Fitting a helical minibinder to a LuxR family transcriptional regulator

This site on a LuxR family transcriptional regulator mixes nonpolar side chains with tyrosines, arginines and exposed backbone. A binder must cover the greasy patches while compensating any polar groups it takes from water. All structures and outcomes here come from computation, with no affinity measured.

Target: MKVILATRNRYLEYGLQQLLKEHSVILAREFFLPENRRYIPDFDESWLIISDGLLGRLMRCMFQGRHFLQLDAELLRDGEQISDAIHNGVWTYNSAARPLTMSEMVVMFGYVYRQSRPCRLASEMGINTKTVNTFLYTGMAKNGLYGVSVRRLVGA

Starting binder: SRERQYKILSALILEIFKMADEEDQEELIRYGFKLIMGELTEEDAVETAKVLARVLRKKNPNNPEIMKILKRFDKAKTLEEMIQVLVEAVLAMQ

Co-folded model of the target and the binder:
């Protein structure tokens, strides 16, 4: 199990790192960067996502098709709450969904959270803007009705 | 229902996206991300439908069947009517 901390509050981030020192902890702001786009997350990994409001919705979209549990960063006070949530929580896993690649997650994080223009992301990633737009498209598709045509929707 | 409308709108975005030029693709990306984040307003949904209609018109300028269908878009008064026109146009293109 790996832990993602996705919050804009640096003091809260530090405090949660101390509560989670026995875990493999990743900071979203340092991980979903252009220089990390070639990282390959393990297929069988379970992800504990500790996030605030905006980043929480974005993390759900980025982790589509993976096994994860999401907790509100602002409600956690101690390690017992975290351990209880891990044990008794309702984990998300849609095995029919296709997981996003790291490149797709990086462009989604940059576009939505960092509000970077596609051309800026392209420059930072060492790729062209058309490729960034393709990654944004596939990220949308994996969170939408990918593989389900308009014909099937209206015929159902 | 609003949920069904947004489900169809999502499918329309995905099927029409590759037909769009770069400028229209950037608009569809912006609205598409609002949609998947659960932040698309009804006003945003109407604007999305307008972009989709514009893309289909640019793609089919000399197709009288498609252009006849898309002419009805200008008379549509609700999001449901706009979506129905777009669906009809997409199905007629297949």
């Amino acid at each position: 199990m790996k832990v993602i901390l996705a919050t804009r509050n640096r003091y809260l981030e530090y405090g949660l790192q101390q509560l989670l020192k026995e875990h493999s902890v990743i900071l979203a702001r340092e991980f979903f960067l252009p220089e990390n786009r070639r990282y390959i997350p393990d297929f069988d990994e379970s992800w504990l996502i500790i996030s605030d409001g905006l980043l929480g919705r974005l993390m759900r979209c980025m982790f589509q098709g993976r096994h994860f549990l999401q907790l509100d960063a602002e409600l956690l006070r101690d390690g017992e709450q975290i351990s209880d949530a891990i044990h008794n929580g309702v984990w998300t896993y849609n095995s029919a969904a296709r997981p996003l690649t790291m490149s797709e997650m990086v462009v989604m994080f940059g576009y939505v959270y960092r509000q970077s223009r596609p051309c800026r992301l392209a420059s930072e990633m060492g790729i062209n803007t058309k490729t960034v737009n393709t990654f944004l498209y596939t990220g949308m598709a994996k969170n939408g009705l990918y593989g389900v045509s308009v014909r099937r929707l209206v015929g159902a | 229902s609003r949920e069904r409308q947004y489900k169809i709108l999502s499918a329309l975005i995905l099927e029409i996206f590759k037909m769009a030029d770069e400028e229209d693709q950037e608009e569809l990306i912006r609205y598409g991300f609002k949609l998947i984040m659960g932040e698309l307003t009804e006003e945003d949904a109407v604007e999305t439908a307008k972009v989709l209609a514009r893309v289909l018109r640019k793609k089919n300028p000399n197709n009288p069947e498609i252009m006849k269908i898309l002419k009805r878009f200008d008379k549509a008064k609700t999001l449901e009517e706009m979506i129905q026109v777009l669906v009809e146009a997409v199905l007629a293109m297949q």

Each design modifies the current lead, initially the starting binder. The first carries K7E/K18H, and its predicted consequence for complex formation is a gain. In the binder's first helix, Glu7 keeps lysine's contact with target Leu153, and His18 likewise stays against target Tyr137. Shedding positive charge may suit an arginine-bearing site, but the contacts neither explain the gain nor single out a swap. Both carry forward.

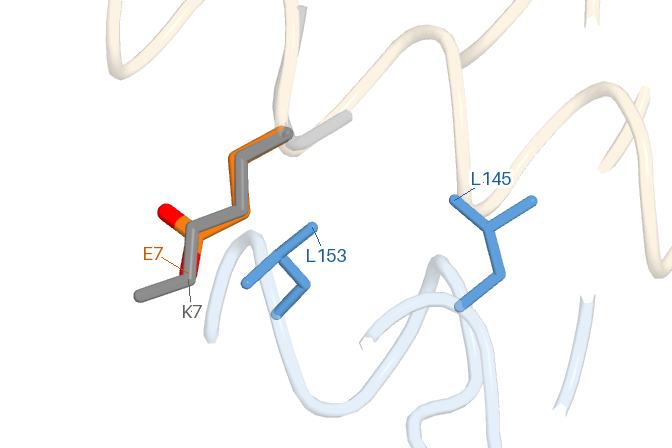
K7E beside target Leu145 and Leu153, with the old side chain gray, the new one orange and target residues blue. Dashes in these pictures mark polar contacts in a single prediction; the text goes by what most predictions agree on, which may be fewer bonds.

In terms of predicted binding, I29D makes the binder far inferior to the current lead. Ile29, in the binder's second helix, lies against target Tyr111, Asn133 and Leu136. Aspartate loses Asn133 and probably pays heavily for placing a charge against the other two.

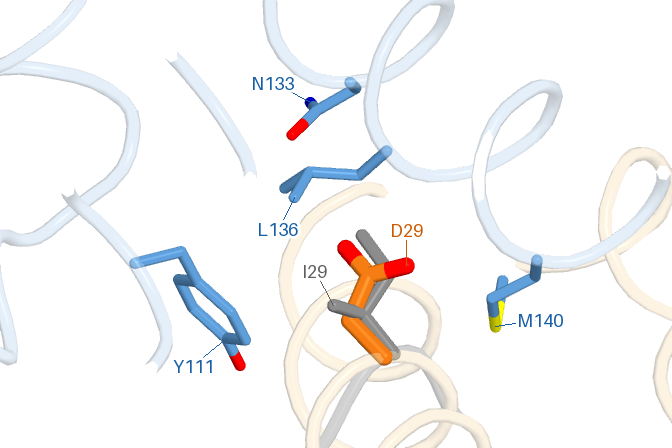
I29D with target Tyr111, Asn133, Leu136 and Met140.

The I8R variant comes next, and its computed binding is weaker than the current lead's. Binder Ile8 touches target Leu153 and Val154, whereas arginine retains only Leu153. Binder Glu15 also loses its hydrogen bond to the target's Val150 backbone, suggesting that a long, charged residue unsettles the first helix's fit.

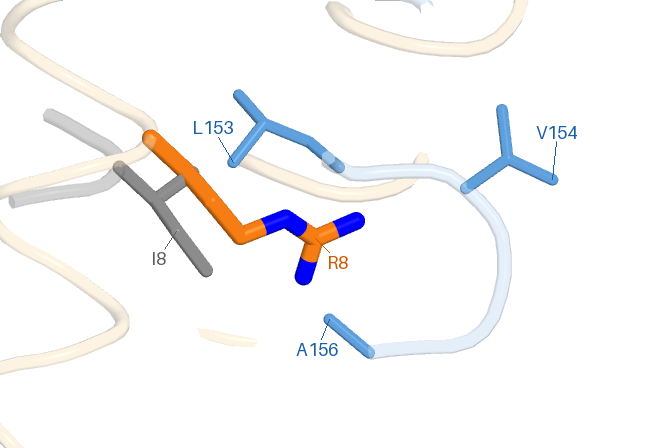
I8R with target Leu153, Val154 and Ala156.

For L14T, the predicted consequence is a loss of binding. Leu14, in the binder's first helix, nestles against target Tyr137, Ala141 and Leu145, with a backbone hydrogen bond to Tyr137. Threonine loses that bond and only grazes this patch, probably being too short and polar to fill it.

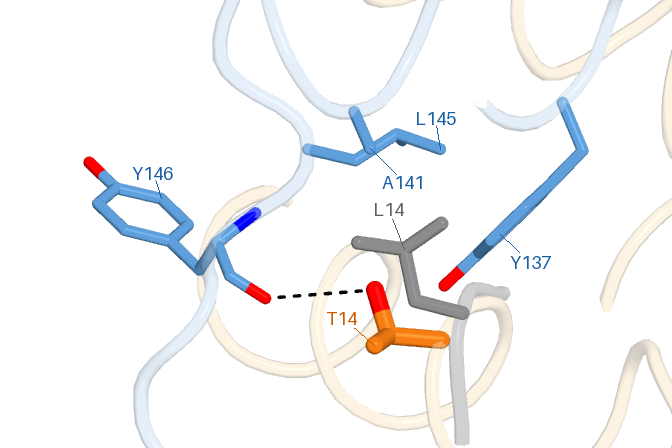
L14T with target Tyr137, Ala141, Leu145 and Tyr146.

As a partner for the target, the L14F/I29Q design is predicted to be far inferior to the current lead. Binder Phe14 trades leucine's contacts for target Met140, while binder Gln29 keeps only target Leu136. A rigid ring and an amide on a nonpolar patch could both hurt, and their effects cannot be separated.

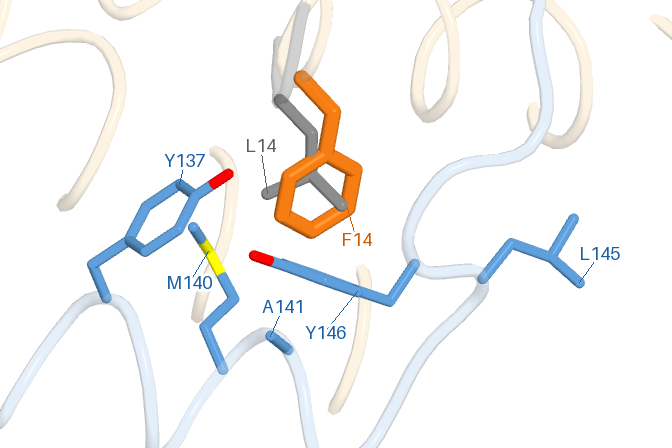
L14F with target Tyr137, Met140, Ala141, Leu145 and Tyr146.

With L14M/E15D, modelled binding is weaker than that of the current lead. Binder Met14 preserves leucine's contacts and adds target Met140. Binder Asp15 still hydrogen bonds to the target's Val150 backbone but no longer rests against that residue. The shorter acid may be the liability, although the pairing leaves this uncertain.

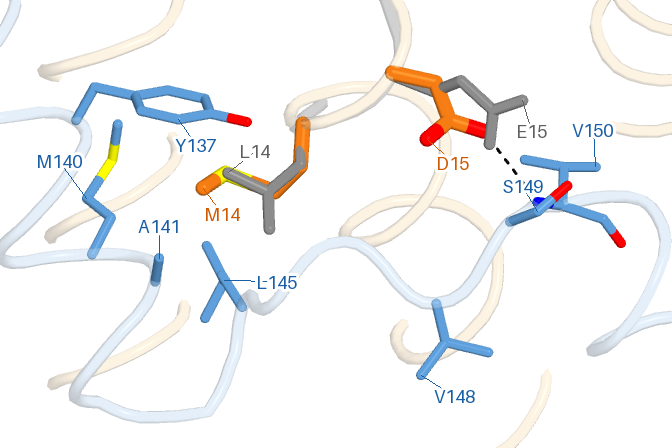
L14M/E15D with target Tyr137, Met140, Leu145 and Val150.

The expected effect of F17L/H18W on complex formation is a loss. Both binder positions still touch target Tyr137, and the tryptophan also reaches target Asn133 and Thr134. However, binder Leu14 loses its hydrogen bond to target Tyr137 and its contact with target Leu145. The new packing may come at the expense of the neighboring helical turn.

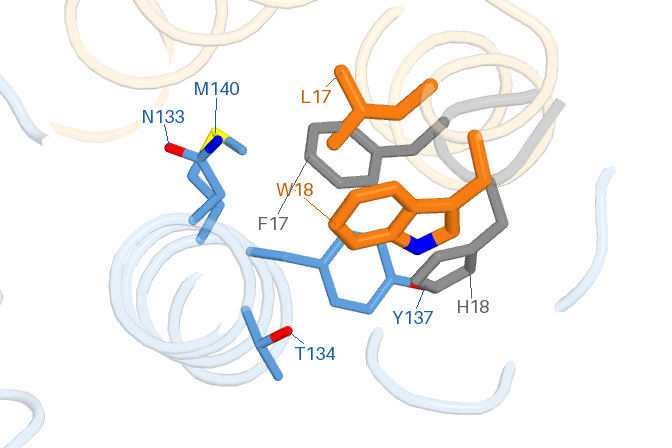
F17L/H18W with target Asn133, Thr134, Tyr137 and Met140.

In predicted binding, L14F/Q94Y leaves the binder far behind the current lead. Binder Phe14 meets target Tyr137 and Tyr146 but lacks leucine's backbone hydrogen bond. At the binder's C terminus, Tyr94 merely brushes target Arg151, to which glutamine forms a hydrogen bond. Both Phe14 designs fare badly, though neither isolates that swap.

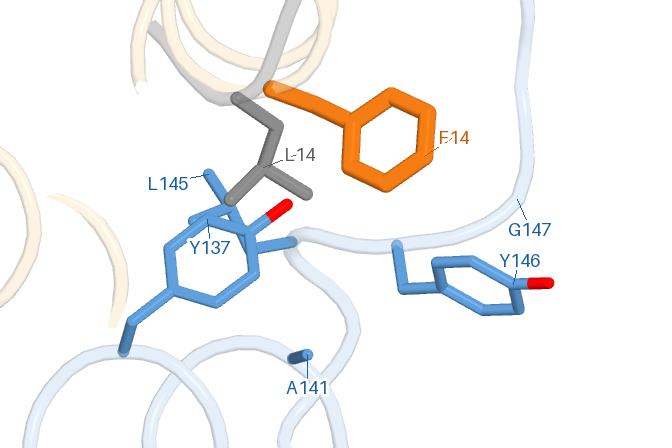
L14F with target Tyr137, Ala141, Leu145 and Tyr146.

The next variant is M37L, whose computed binding is stronger than the current lead's. Near the end of the binder's second helix, leucine keeps methionine's contacts with target Arg57, Leu58 and Val112 and adds a backbone hydrogen bond to Arg57. The more compact side chain plausibly lets the helix seat better. This swap carries forward.

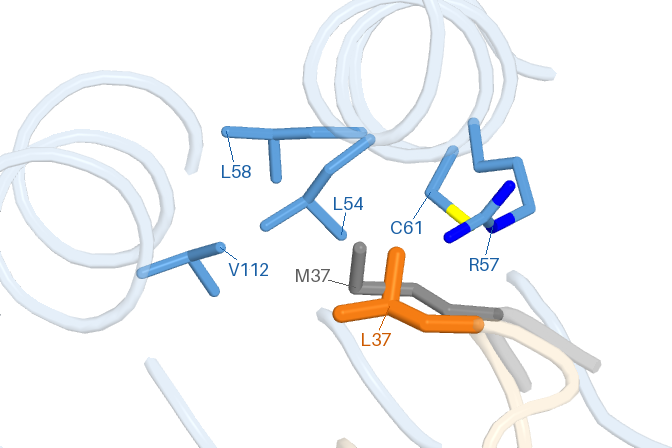
M37L with target Leu54, Arg57, Leu58, Cys61 and Val112.

L14N brings a predicted loss in complex formation. Binder Asn14 hydrogen bonds to target Tyr137 and the target's Leu145 backbone, but gives up leucine's packing against target Met140 and Ala141. These bonds apparently fail to repay the cost of dehydrating an amide and losing nonpolar contact.

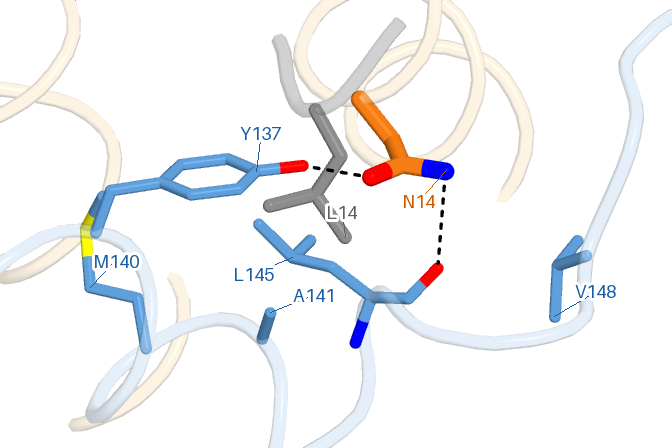
L14N with target Tyr137, Met140, Ala141 and Leu145.

In terms of expected binding, L28I/F33L leaves the binder about level with the current lead. In the second helix, binder position 28 goes from marginal contact to none that persists. Binder Phe33 spans target Met108, Tyr111, Val112, Leu136 and Met140, while leucine keeps only Tyr111 and Met140. The contacts do not explain this tolerance, and neither swap is kept.

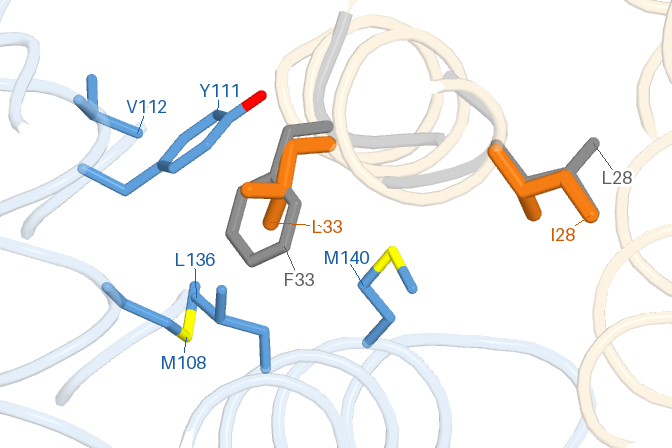
L28I/F33L with target Met108, Tyr111, Val112, Leu136 and Met140.

For the L14M/I36M variant, modelled binding is stronger than that of the current lead. Binder Met14 retains leucine's contacts and extends to target Leu145 and Tyr146. Binder Met36 keeps isoleucine's hold on target Cys61, Met140 and Asn143 and also reaches Leu145, whose backbone gains a hydrogen bond with binder Ser10. Flexible nonpolar chains from two helices seem to close around this target loop. Both swaps carry forward, and neither can take sole credit.

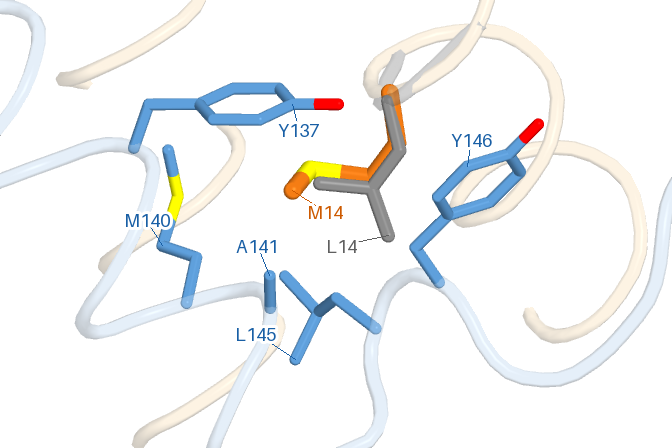
L14M with target Tyr137, Met140, Ala141, Leu145 and Tyr146.

The predicted consequence of R4Q/M14Q is a large loss of binding. In the current lead, binder Arg4 hydrogen bonds to the target's Leu153 backbone, and binder Met14 fills the patch beside target Tyr137. The variant cannot be placed reliably on the target, so its contacts are unknown. Disrupting either interaction could contribute.

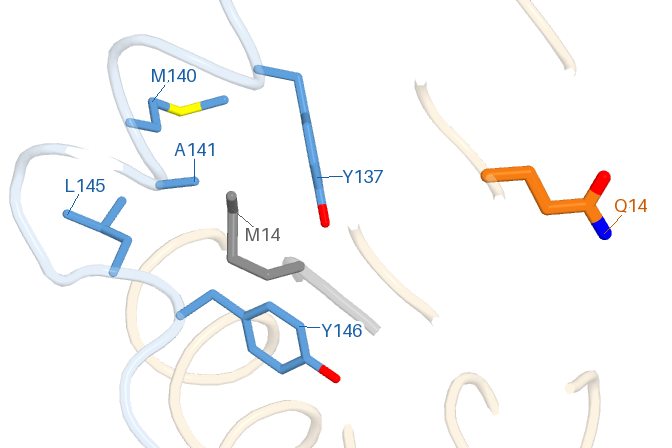
M14Q, laid onto the earlier design's pose, with target Tyr137, Met140, Ala141, Leu145 and Tyr146.

In computed binding, M14A makes the binder inferior to the current lead. Alanine only skims target Tyr137 and Tyr146, losing methionine's broad packing and the backbone hydrogen bond. Since alanine is nonpolar and favors helices, the result suggests that reach matters here too.

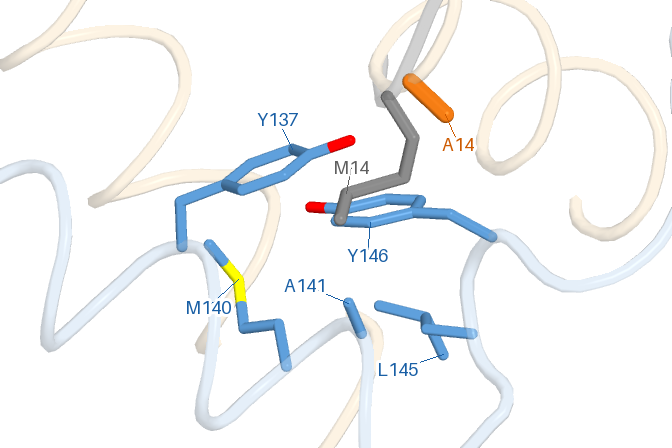
M14A with target Tyr137, Met140, Ala141, Leu145 and Tyr146.

With E7Q, predicted binding is roughly on par with the current lead's. Binder residue 7 leans on target Leu153 as either acid or amide, so a negative charge there appears unnecessary. The swap is not kept.

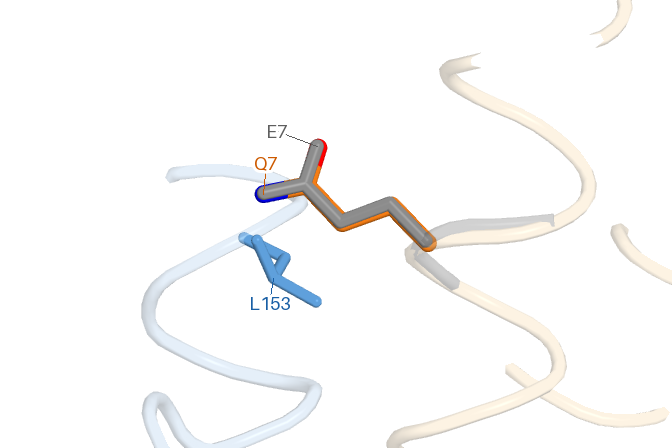
E7Q with target Leu153.

The best design overall combines K7E/L14M/K18H/I36M/M37L. It has a confidently modelled interface and is predicted to bind far better than the starting binder.

Final binder: SRERQYEILSALIMEIFHMADEEDQEELIRYGFKLMLGELTEEDAVETAKVLARVLRKKNPNNPEIMKILKRFDKAKTLEEMIQVLVEAVLAMQ

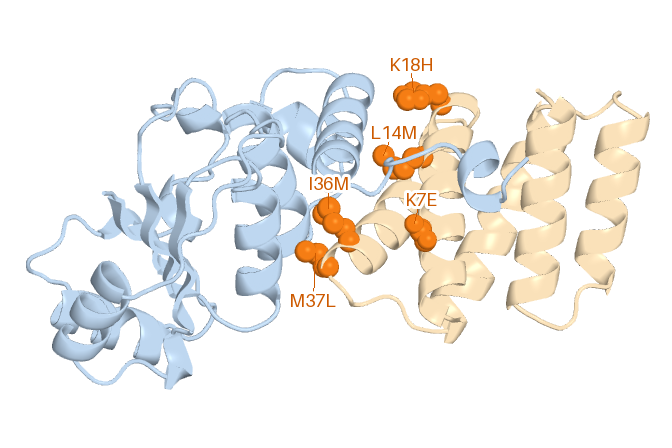
The final complex, with the target pale blue, the binder pale orange and side chains that differ from the start as orange spheres.

The predictions favor well-fitted nonpolar side chains along the binder's first two helices. Position 14 wants leucine or methionine against target Tyr137 and its neighbors. Small or polar residues lose ground there, and phenylalanine is suspect. Isoleucine suits binder positions 8 and 29, where arginine and aspartate, respectively, are best avoided. Leucine is preferred at 37, and methionine at 36 is favored together with methionine at 14. Binder Phe33 packs broadly, though leucine is tolerated alongside L28I.

Around this core, the predictions favor replacing the binder's lysines at 7 and 18 together, with glutamate or glutamine at 7 and histidine at 18. The favored design also keeps hydrogen bonds from binder Arg4, Ser10 and Glu15 to the target's backbone, and from binder Gln94 to target Arg151, although their individual worth is untested. Extra bulk or new hydrogen bonds are disfavored when they cost the nonpolar fit around position 14.